# Residue changes in a minibinder against an IrrE N-terminal-like domain-containing protein

The target is an IrrE N-terminal-like domain-containing protein from Paenibacillaceae; the sequence shown may be one domain of it.

Target sequence: MAIKQLVNQIVRKYGTNNPFKIASQKNIIVLFEPLGGMMGYFNTYKRIPMIHINEDLDEHDQKYTCAHELGHAFQHRNVNTPFLKRNTLQSIDKIEREANQFAVELLIPDKLLLEGMTIYEAASRCGVPEEVAHLKKPTKRSFWKDDDSYINF

Starting binder sequence, 81 residues: MKFFEKFLKYLSQVFQLSPEQQKELEKLADEMFKKVEEAVKKGGDEKDFEKLFEEFEKKYGKKFEKNLILQLFAVVIMIVQ

A model of the two together, with the target as the first chain:
Amino acid sequence: MAIKQLVNQIVRKYGTNNPFKIASQKNIIVLFEPLGGMMGYFNTYKRIPMIHINEDLDEHDQKYTCAHELGHAFQHRNVNTPFLKRNTLQSIDKIEREANQFAVELLIPDKLLLEGMTIYEAASRCGVPEEVAHLKKPTKRSFWKDDDSYINF
Amino acid sequence: MKFFEKFLKYLSQVFQLSPEQQKELEKLADEMFKKVEEAVKKGGDEKDFEKLFEEFEKKYGKKFEKNLILQLFAVVIMIVQ
């Protein structure tokens, strides 16, 4: 299933794109603690999924971190931990890329772009780092890109 | 502890608790610590904790969502153990 389709199903199911509210309704524990230079991480304690967020981040980065770790919870929970530890660096990069794509799709509603907001304006408004904004996938309107009549984000 | 206080604030915000509910949350947390500590001291197993959770859900289920009770219970167990 494409990540955008998964995110759309989640937003419809939970009625929100707020990652903290989604986590609470999914019974994922969210903890704020000192993590030094790390943004956050996802783990399971006695079968209970947990998102750990660096308490020193600002609100936008905490929200993005929660969305990123939530991506692991929805997409990577079934990955066998010993198998993941034996994965190549390329496989690890894929897992992190998928979590970033999940966060970008969750935090930036398609509606903002359909209403004409540029991707970088939308990313800034929604707390998404500019470095990952390009991961946002186009909507059905983007299928008419060759006509150029609709492209002015 | 500051960690647990931050967790209670998080739960209060995400579940949109009233000030009255926030006071009740503190009472629930205190009761959970007491009961979980007793269960751990007696060598309680997973079934004992499941029974204890059901008791809290029965007692507090009209005041709090099950998800809140479960998340609070899980964090209390993590701290006690």
């Amino acid at each position: 299933m494409a990540i955008k389709q998964l995110v759309n199903q989640i937003v419809r199911k939970y009625g929100t794109n707020n990652p903290f509210k989604i986590a609470s309704q999914k019974n994922i524990i969210v903890l704020f603690e000192p993590l030094g230079g790390m943004m956050g991480y996802f783990n399971t304690y006695k079968r209970i999924p947990m998102i750990h967020i660096n308490e020193d981040l600002d609100e936008h980065d905490q929200k993005y971190t929660c969305a990123h770790e939530l991506g692991h919870a929805f997409q990577h929970r079934n990955v066998n931990t010993p198998f993941l530890k034996r994965n190549t660096l390329q496989s690890i990069d894929k897992i992190e890329r998928e979590a970033n794509q999940f966060a970008v799709e969750l935090l930036i509603p398609d509606k903002l772009l359909l209403e004409g907001m540029t991707i970088y304006e939308a990313a800034s408004r929604c707390g998404v780092p500019e470095e990952v904004a390009h991961l946002k996938k186009p909507t059905k309107r983007s299928f008419w890109k060759d006509d150029d009549s609709y492209i002015n984000f | 502890m500051k960690f647990f206080e931050k967790f209670l604030k998080y739960l209060s915000q995400v579940f949109q608790l009233s000030p009255e509910q926030q006071k009740e949350l503190e009472k629930l947390a205190d009761e959970m610590f007491k009961k979980v500590e007793e269960a751990v001291k007696k060598g309680g197993d997973e079934k004992d904790f499941e029974k204890l959770f059901e008791e809290f859900e029965k007692k507090y289920g009209k005041k709090f969502e099950k998800n809140l009770i479960l998340q609070l219970f899980a964090v209390v167990i993590m701290i006690v153990q």

All structures and binding outcomes reported here were computed, and none was measured.

## Methionine in place of Val75

The binding call for methionine in place of Val75 against the target was a loss, and a large one by prediction. Val75, in the binder's fourth helix, packed against target Ile29, a strand residue. Met75 reached Leu31 instead and gave up Ile29. Both side chains are hydrophobic, so the longer, more flexible methionine probably fitted this spot less well. The starting binder remained the working design.

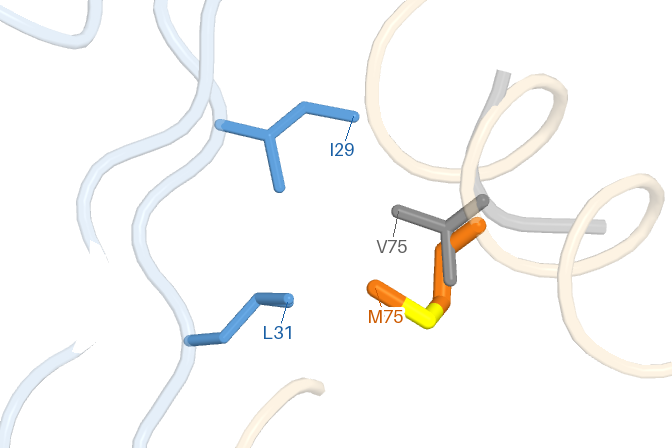
Close-up of methionine in place of Val75, with the old side chain gray, the new one orange, and target residues Ile29 and Leu31 blue. These views use one predicted model apiece and draw its polar contacts as dashes; the description keeps to bonds found in a majority of the models.

## Alanine in place of Val14 and valine in place of Glu65

With alanine in place of Val14 and valine in place of Glu65, the complex with the target was predicted to be much less stable. Val14, in the first helix, had packed on Phe20, Lys21 and Ser24 of a target helix, while Glu65, in a loop, had no lasting target contact. The mutant's placement on the target was too uncertain to read new contacts. Alanine's smaller side chain may have left the Val14 site underfilled, but the pair was not separated. Neither change was kept.

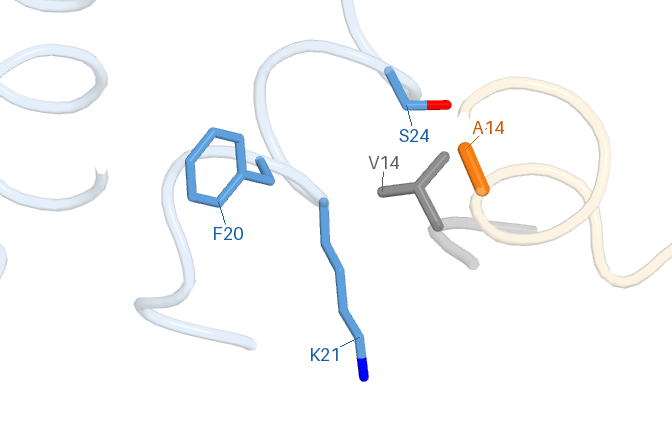
Close-up of alanine in place of Val14, with target residues Phe20, Lys21 and Ser24.

## Glutamate in place of Gln16

Applied to this binder, glutamate in place of Gln16 was predicted to be beneficial for binding the target. Gln16, in a loop after the first helix, had made only slight contact with target Lys21. Glu16 formed a salt bridge with that lysine, and Gln71 of the binder gained a hydrogen bond to target Asn27. The likely reason is charge: an acid suits a neighboring lysine better than a neutral amide does. This mutant became the working design.

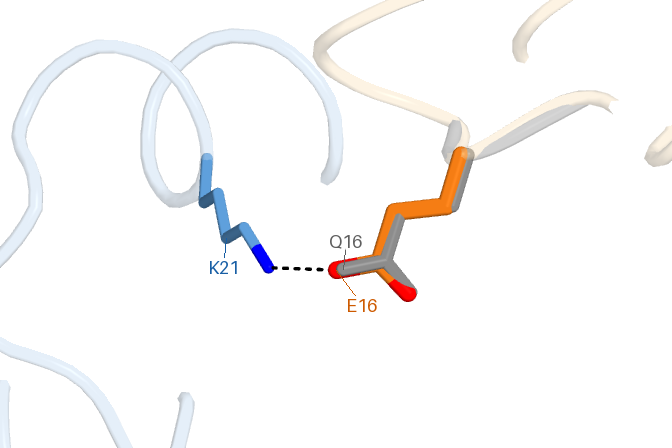
Close-up of glutamate in place of Gln16, with target residue Lys21.

## Aspartate in place of Glu16 and phenylalanine in place of Gln71

From what the model says, aspartate in place of Glu16 together with phenylalanine in place of Gln71 likely diminished binding, by a large margin. Asp16 kept the salt bridge with target Lys21. At position 71, in the fourth helix, glutamine had hydrogen-bonded to the backbone of Ser24 and to Asn27 while packing on Ile29. Phe71 packed on all three and on Ile28, but made neither hydrogen bond. Elsewhere, Tyr10 lost its hydrogen bond to the backbone of Phe20, and Phe15 lost Ser24. Added hydrophobic contact probably did not repay the lost polar ones, though the two changes were not tested apart. The working design kept Glu16 and Gln71.

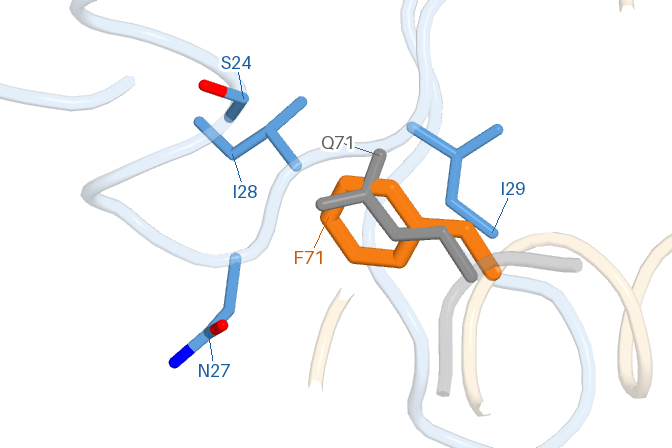
Close-up of phenylalanine in place of Gln71, with target residues Ser24, Asn27, Ile28 and Ile29.

## Tryptophan in place of Val14

For the binder carrying tryptophan in place of Val14, the predicted association with the target was strongly disfavored relative to the working design. Valine had packed on Phe20, Lys21 and Ser24; with tryptophan, the model gave no dependable placement, so replacement contacts cannot be described. The large ring system was probably too bulky for a site that valine filled. Val14 was retained.

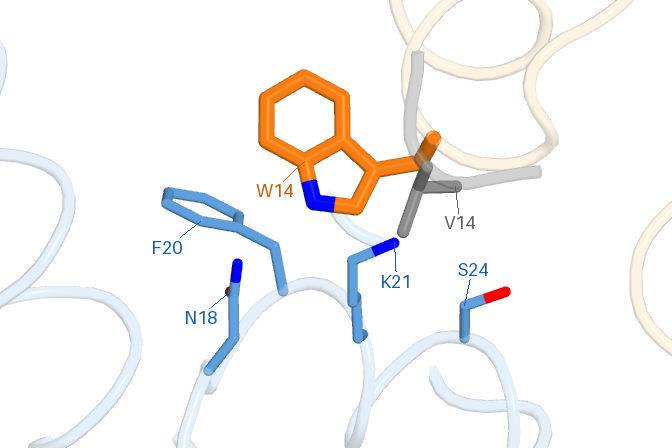
Close-up of tryptophan in place of Val14, with target residues Asn18, Phe20, Lys21 and Ser24.

## Proline in place of Val14

The predicted binding call for proline in place of Val14 was again a large loss. The same contacts with Phe20, Lys21 and Ser24 were at stake, and the docked arrangement became unreliable. Proline is a poor fit within most helices, so it may have disturbed the first helix as well as the contact surface. The working design did not change.

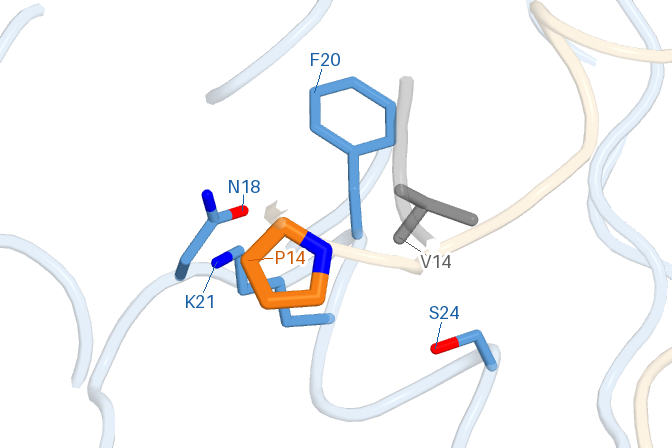
Close-up of proline in place of Val14, laid onto the earlier design's pose, with target residues Asn18, Phe20, Lys21 and Ser24.

## Glutamate in place of Lys66 and valine in place of Ala74

With glutamate in place of Lys66 and valine in place of Ala74, the complex with the target was predicted to be more stable. Both positions lie in the fourth helix. Residue 66 had no lasting target contact before or after. Ala74 had only grazed Ile29 and Ile48, whereas Val74 packed on both and on Tyr45. Phe3 also gained contact with target Glu33, and Gln81 exchanged a hydrogen bond to Lys46 for one to Tyr45. The larger hydrophobic side chain at position 74 offers a plausible reason, but the contribution of Glu66 was not isolated. Both changes were carried forward.

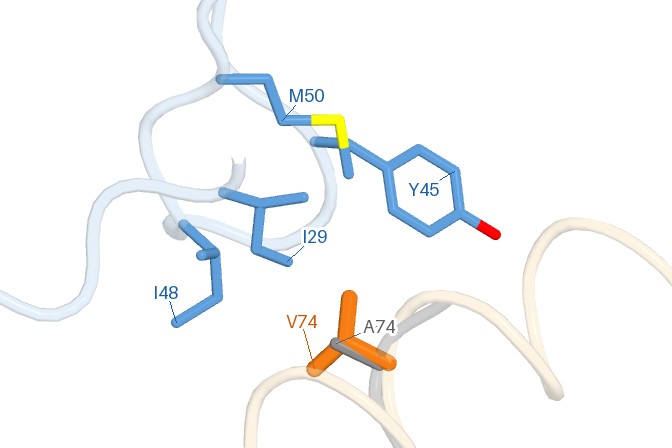
Close-up of valine in place of Ala74, with target residues Ile29, Tyr45, Ile48 and Met50.

## Leucine in place of Glu16 and isoleucine in place of Gln71

Applied to this binder, leucine in place of Glu16 with isoleucine in place of Gln71 was predicted to be severely detrimental to binding the target. Glu16 had held a salt bridge with Lys21, and Gln71 had hydrogen-bonded to Asn27 and to the backbone of Ser24. Neither new side chain can supply such polar interactions, which may explain the loss, although the predicted complex was too uncertain to show what replaced them. The shares of the two changes remain unknown, and both were dropped.

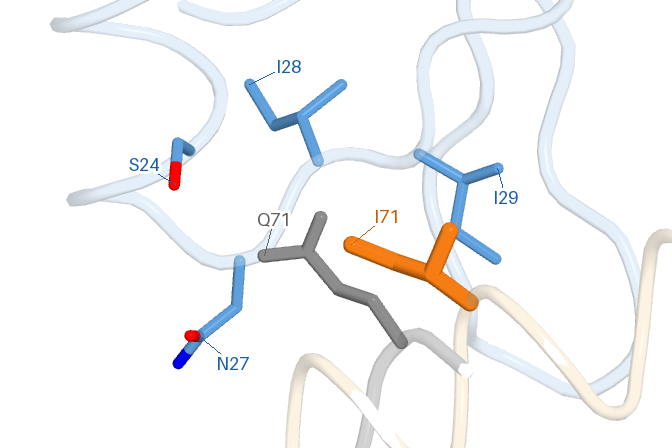
Close-up of isoleucine in place of Gln71, with target residues Ser24, Asn27, Ile28 and Ile29.

## Alanine in place of Glu65

From what the model says, alanine in place of Glu65 likely diminished binding greatly. Glu65 sits in the loop before the fourth helix and had made only marginal contact with target Gln25. No reliable new arrangement emerged. So slight a contact does not explain so large an effect, and the cause stays open. The working design kept its glutamate.

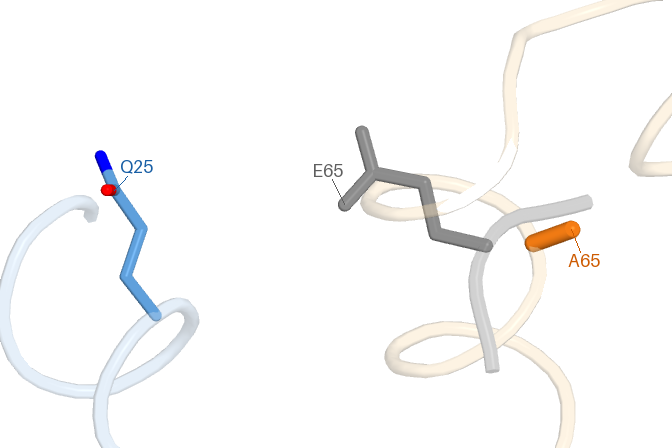
Close-up of alanine in place of Glu65, with target residue Gln25.

## Leucine in place of Phe7

For the binder carrying leucine in place of Phe7, the association with the target was predicted to be much less favorable than for the working design. Phe7, in the first helix, had packed on strand residues Ile29 and Leu31. Leucine is also hydrophobic but lacks the aromatic ring, so it may have covered this surface less fully; its own contacts could not be placed with confidence. Phe7 stayed.

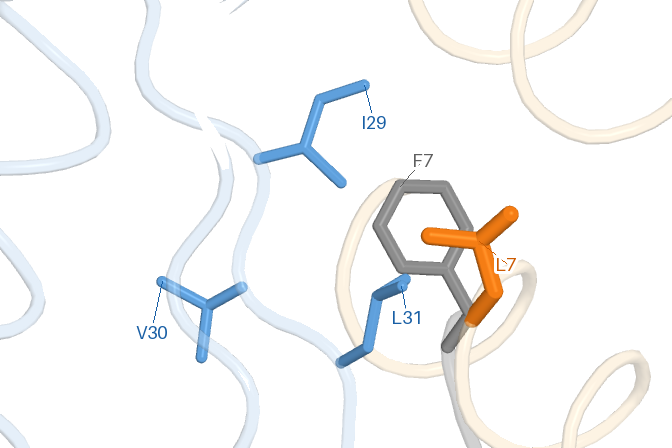
Close-up of leucine in place of Phe7, with target residues Ile29, Val30 and Leu31.

## Arginine in place of Tyr10

The predicted binding call for arginine in place of Tyr10 was a large loss. Tyr10, in the first helix, had packed on Phe20, Val30 and Phe32 and hydrogen-bonded to the backbone of Phe20. A charged side chain is probably ill suited to these hydrophobic neighbors. The mutant's binding position was unclear, and the working design stood.

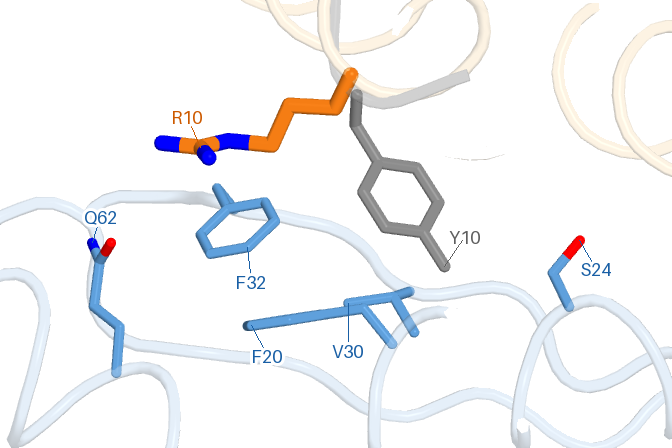
Close-up of arginine in place of Tyr10, with target residues Phe20, Ser24, Val30, Phe32 and Gln62.

## Alanine in place of Gln71

With alanine in place of Gln71, the complex with the target was predicted to be far less stable. This change tested position 71 alone. Alanine cannot make the side-chain hydrogen bonds that glutamine had made to Asn27 and the Ser24 backbone, and it has less surface to pack on Ile29. Those losses probably mattered, even though the new complex was poorly defined. Gln71 was kept.

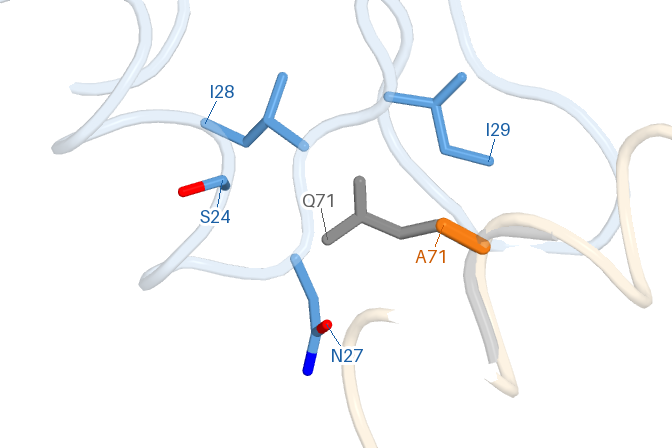
Close-up of alanine in place of Gln71, laid onto the earlier design's pose, with target residues Ser24, Asn27, Ile28 and Ile29.

## Aspartate in place of Val14

Applied to this binder, aspartate in place of Val14 was predicted to be highly detrimental to binding the target. Lys21 lies nearby, yet an acid here brought no dependable salt bridge, and the overall placement was doubtful. A charged group was probably a poor exchange for valine's packing, particularly beside Phe20. The valine remained.

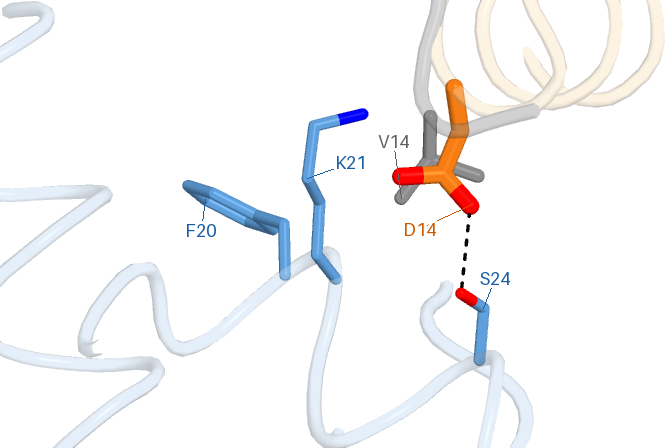
Close-up of aspartate in place of Val14, with target residues Phe20, Lys21 and Ser24.

## Arginine in place of Tyr10 and methionine in place of Gln71

From what the model says, arginine in place of Tyr10 combined with methionine in place of Gln71 likely diminished binding by a large margin. The arginine change alone had already been costly, consistent with a charge placed among Phe20, Val30 and Phe32. Methionine also cannot replace glutamine's hydrogen bonds, but its separate effect was not tested, and no trustworthy contacts were available for either residue. The working design was unaltered.

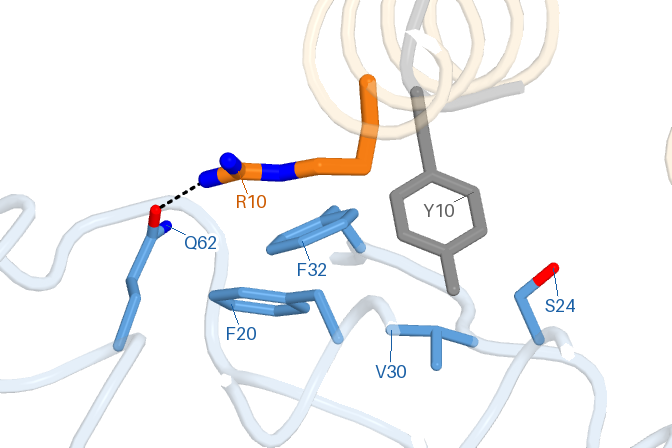
Close-up of arginine in place of Tyr10 in the double mutant, with target residues Phe20, Ser24, Val30, Phe32 and Gln62.

## Isoleucine in place of Phe3

For the binder carrying isoleucine in place of Phe3, the association with the target was predicted to be about on par with the working design. Phe3, near the start of the first helix, had packed on Leu31 and Glu33. Ile3 kept Glu33 and exchanged Leu31 for Pro34. Another hydrophobic side chain apparently served about as well here. With no clear gain, Phe3 was retained.

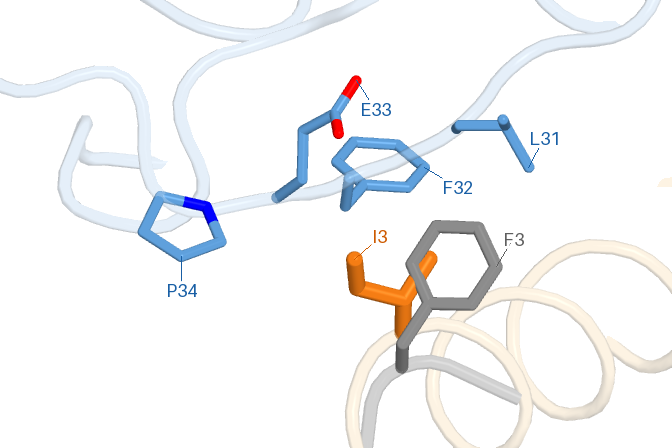
Close-up of isoleucine in place of Phe3, with target residues Leu31, Phe32, Glu33 and Pro34.

## Phenylalanine in place of Tyr10

The binding call for phenylalanine in place of Tyr10 was a loss, predicted to be plain but smaller than that for arginine. Phe10 kept the packing on Phe20, Val30 and Phe32. What disappeared was the hydrogen bond to the backbone of Phe20, since phenylalanine has no hydroxyl group. That missing polar contact is the likeliest reason, and Tyr10 stayed in the working design.

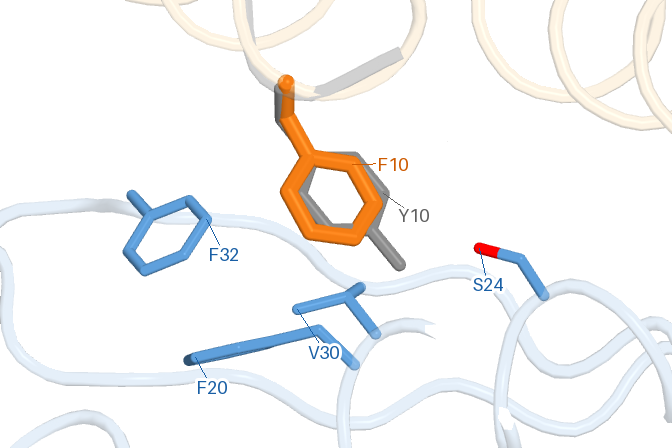
Close-up of phenylalanine in place of Tyr10, with target residues Phe20, Ser24, Val30 and Phe32.

## Phenylalanine in place of Leu70

With phenylalanine in place of Leu70, the complex with the target was predicted to be more stable. Leu70, in the fourth helix, had made only slight contact with Asn27. Phe70 packed on Asn27 and also on Ile48, probably because its larger aromatic side chain offered more surface. The gain came even though Tyr10 no longer showed its hydrogen bond to the Phe20 backbone. This mutant became the working design.

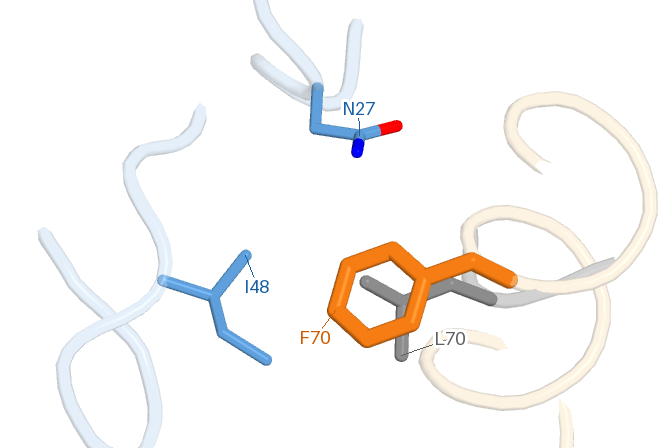
Close-up of phenylalanine in place of Leu70, with target residues Asn27 and Ile48.

## Tyrosine in place of Phe7 and leucine in place of Val14

Applied to this binder, tyrosine in place of Phe7 with leucine in place of Val14 was predicted to be plainly detrimental to binding the target. Tyr7 kept Leu31 but lost Ile29; Leu14 kept Phe20 and Lys21 but lost Ser24. Contacts from Phe3 to Glu33, Lys6 to Glu55 and Phe15 to Ser24 also disappeared. New hydrogen bonds from Asn67 and Gln71 to Ser24 evidently did not compensate. The reduced packing fits the result, but the two changes cannot be ranked. Neither was adopted.

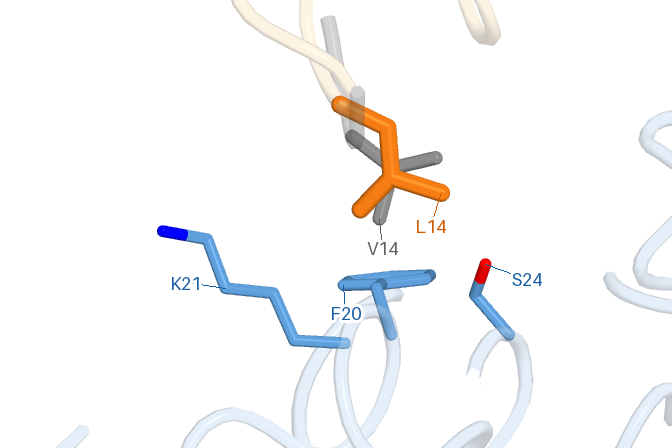
Close-up of leucine in place of Val14, with target residues Phe20, Lys21 and Ser24.

## Alanine in place of Met78

From what the model says, alanine in place of Met78 likely diminished binding, again by a large margin. Met78, late in the fourth helix, had packed on Tyr45 and Met50. Ala78 retained Tyr45 but lost Met50, and Asn67 lost its hydrogen bond to the Ser24 backbone. The short side chain probably left too little hydrophobic contact. Met78 was kept.

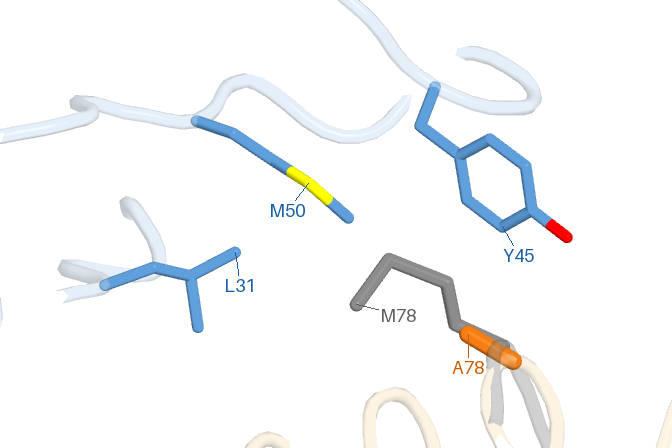
Close-up of alanine in place of Met78, with target residues Leu31, Tyr45 and Met50.

## The final design

The best design overall was the one carrying Glu16, Glu66, Phe70 and Val74. Its association with the target was predicted to be far more favorable than that of the starting binder.

Final binder sequence: MKFFEKFLKYLSQVFELSPEQQKELEKLADEMFKKVEEAVKKGGDEKDFEKLFEEFEKKYGKKFEENLIFQLFVVVIMIVQ

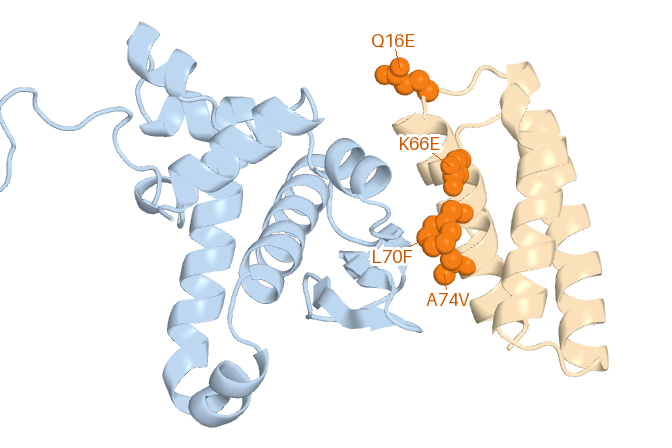
The whole final complex, with the target pale blue, the binder pale orange, and the side chains that differ from the start shown as orange spheres.

## What this target wants from a binder

The predictions favor two binder helices that cover the target's hydrophobic strands while making polar contacts at the edge. In the first helix, position 7 favors phenylalanine against Ile29 and Leu31; leucine fared much worse, and tyrosine was tested only alongside another change. Position 10 favors tyrosine among Phe20, Val30 and Phe32. Its ring appears more essential than its hydrogen bond, which was absent from the final design. Position 3 tolerates either phenylalanine or isoleucine.

Position 14 favors valine. Tryptophan, proline and aspartate each brought large predicted losses; alanine and leucine also fared worse, but only in pairs. Position 16 favors an acid facing Lys21. Glutamate helped, while aspartate kept the salt bridge in a pair that failed for reasons not isolated.

In the fourth helix, position 71 favors glutamine, whose side chain both hydrogen-bonds and packs; alanine alone was very costly, and hydrophobic replacements failed only in combinations. Positions 70, 74 and 78 favor hydrophobic side chains large enough to reach Ile48, Tyr45 or Met50, with the benefit of Val74 not separated from that of Glu66. Position 75 favors valine over methionine, so greater length is not always better. Glu65 is best left in place, though its contacts do not show why.

The predictions therefore advise against charge at positions 10 and 14, against trimming Met78, and against giving up the polar side chain of Gln71.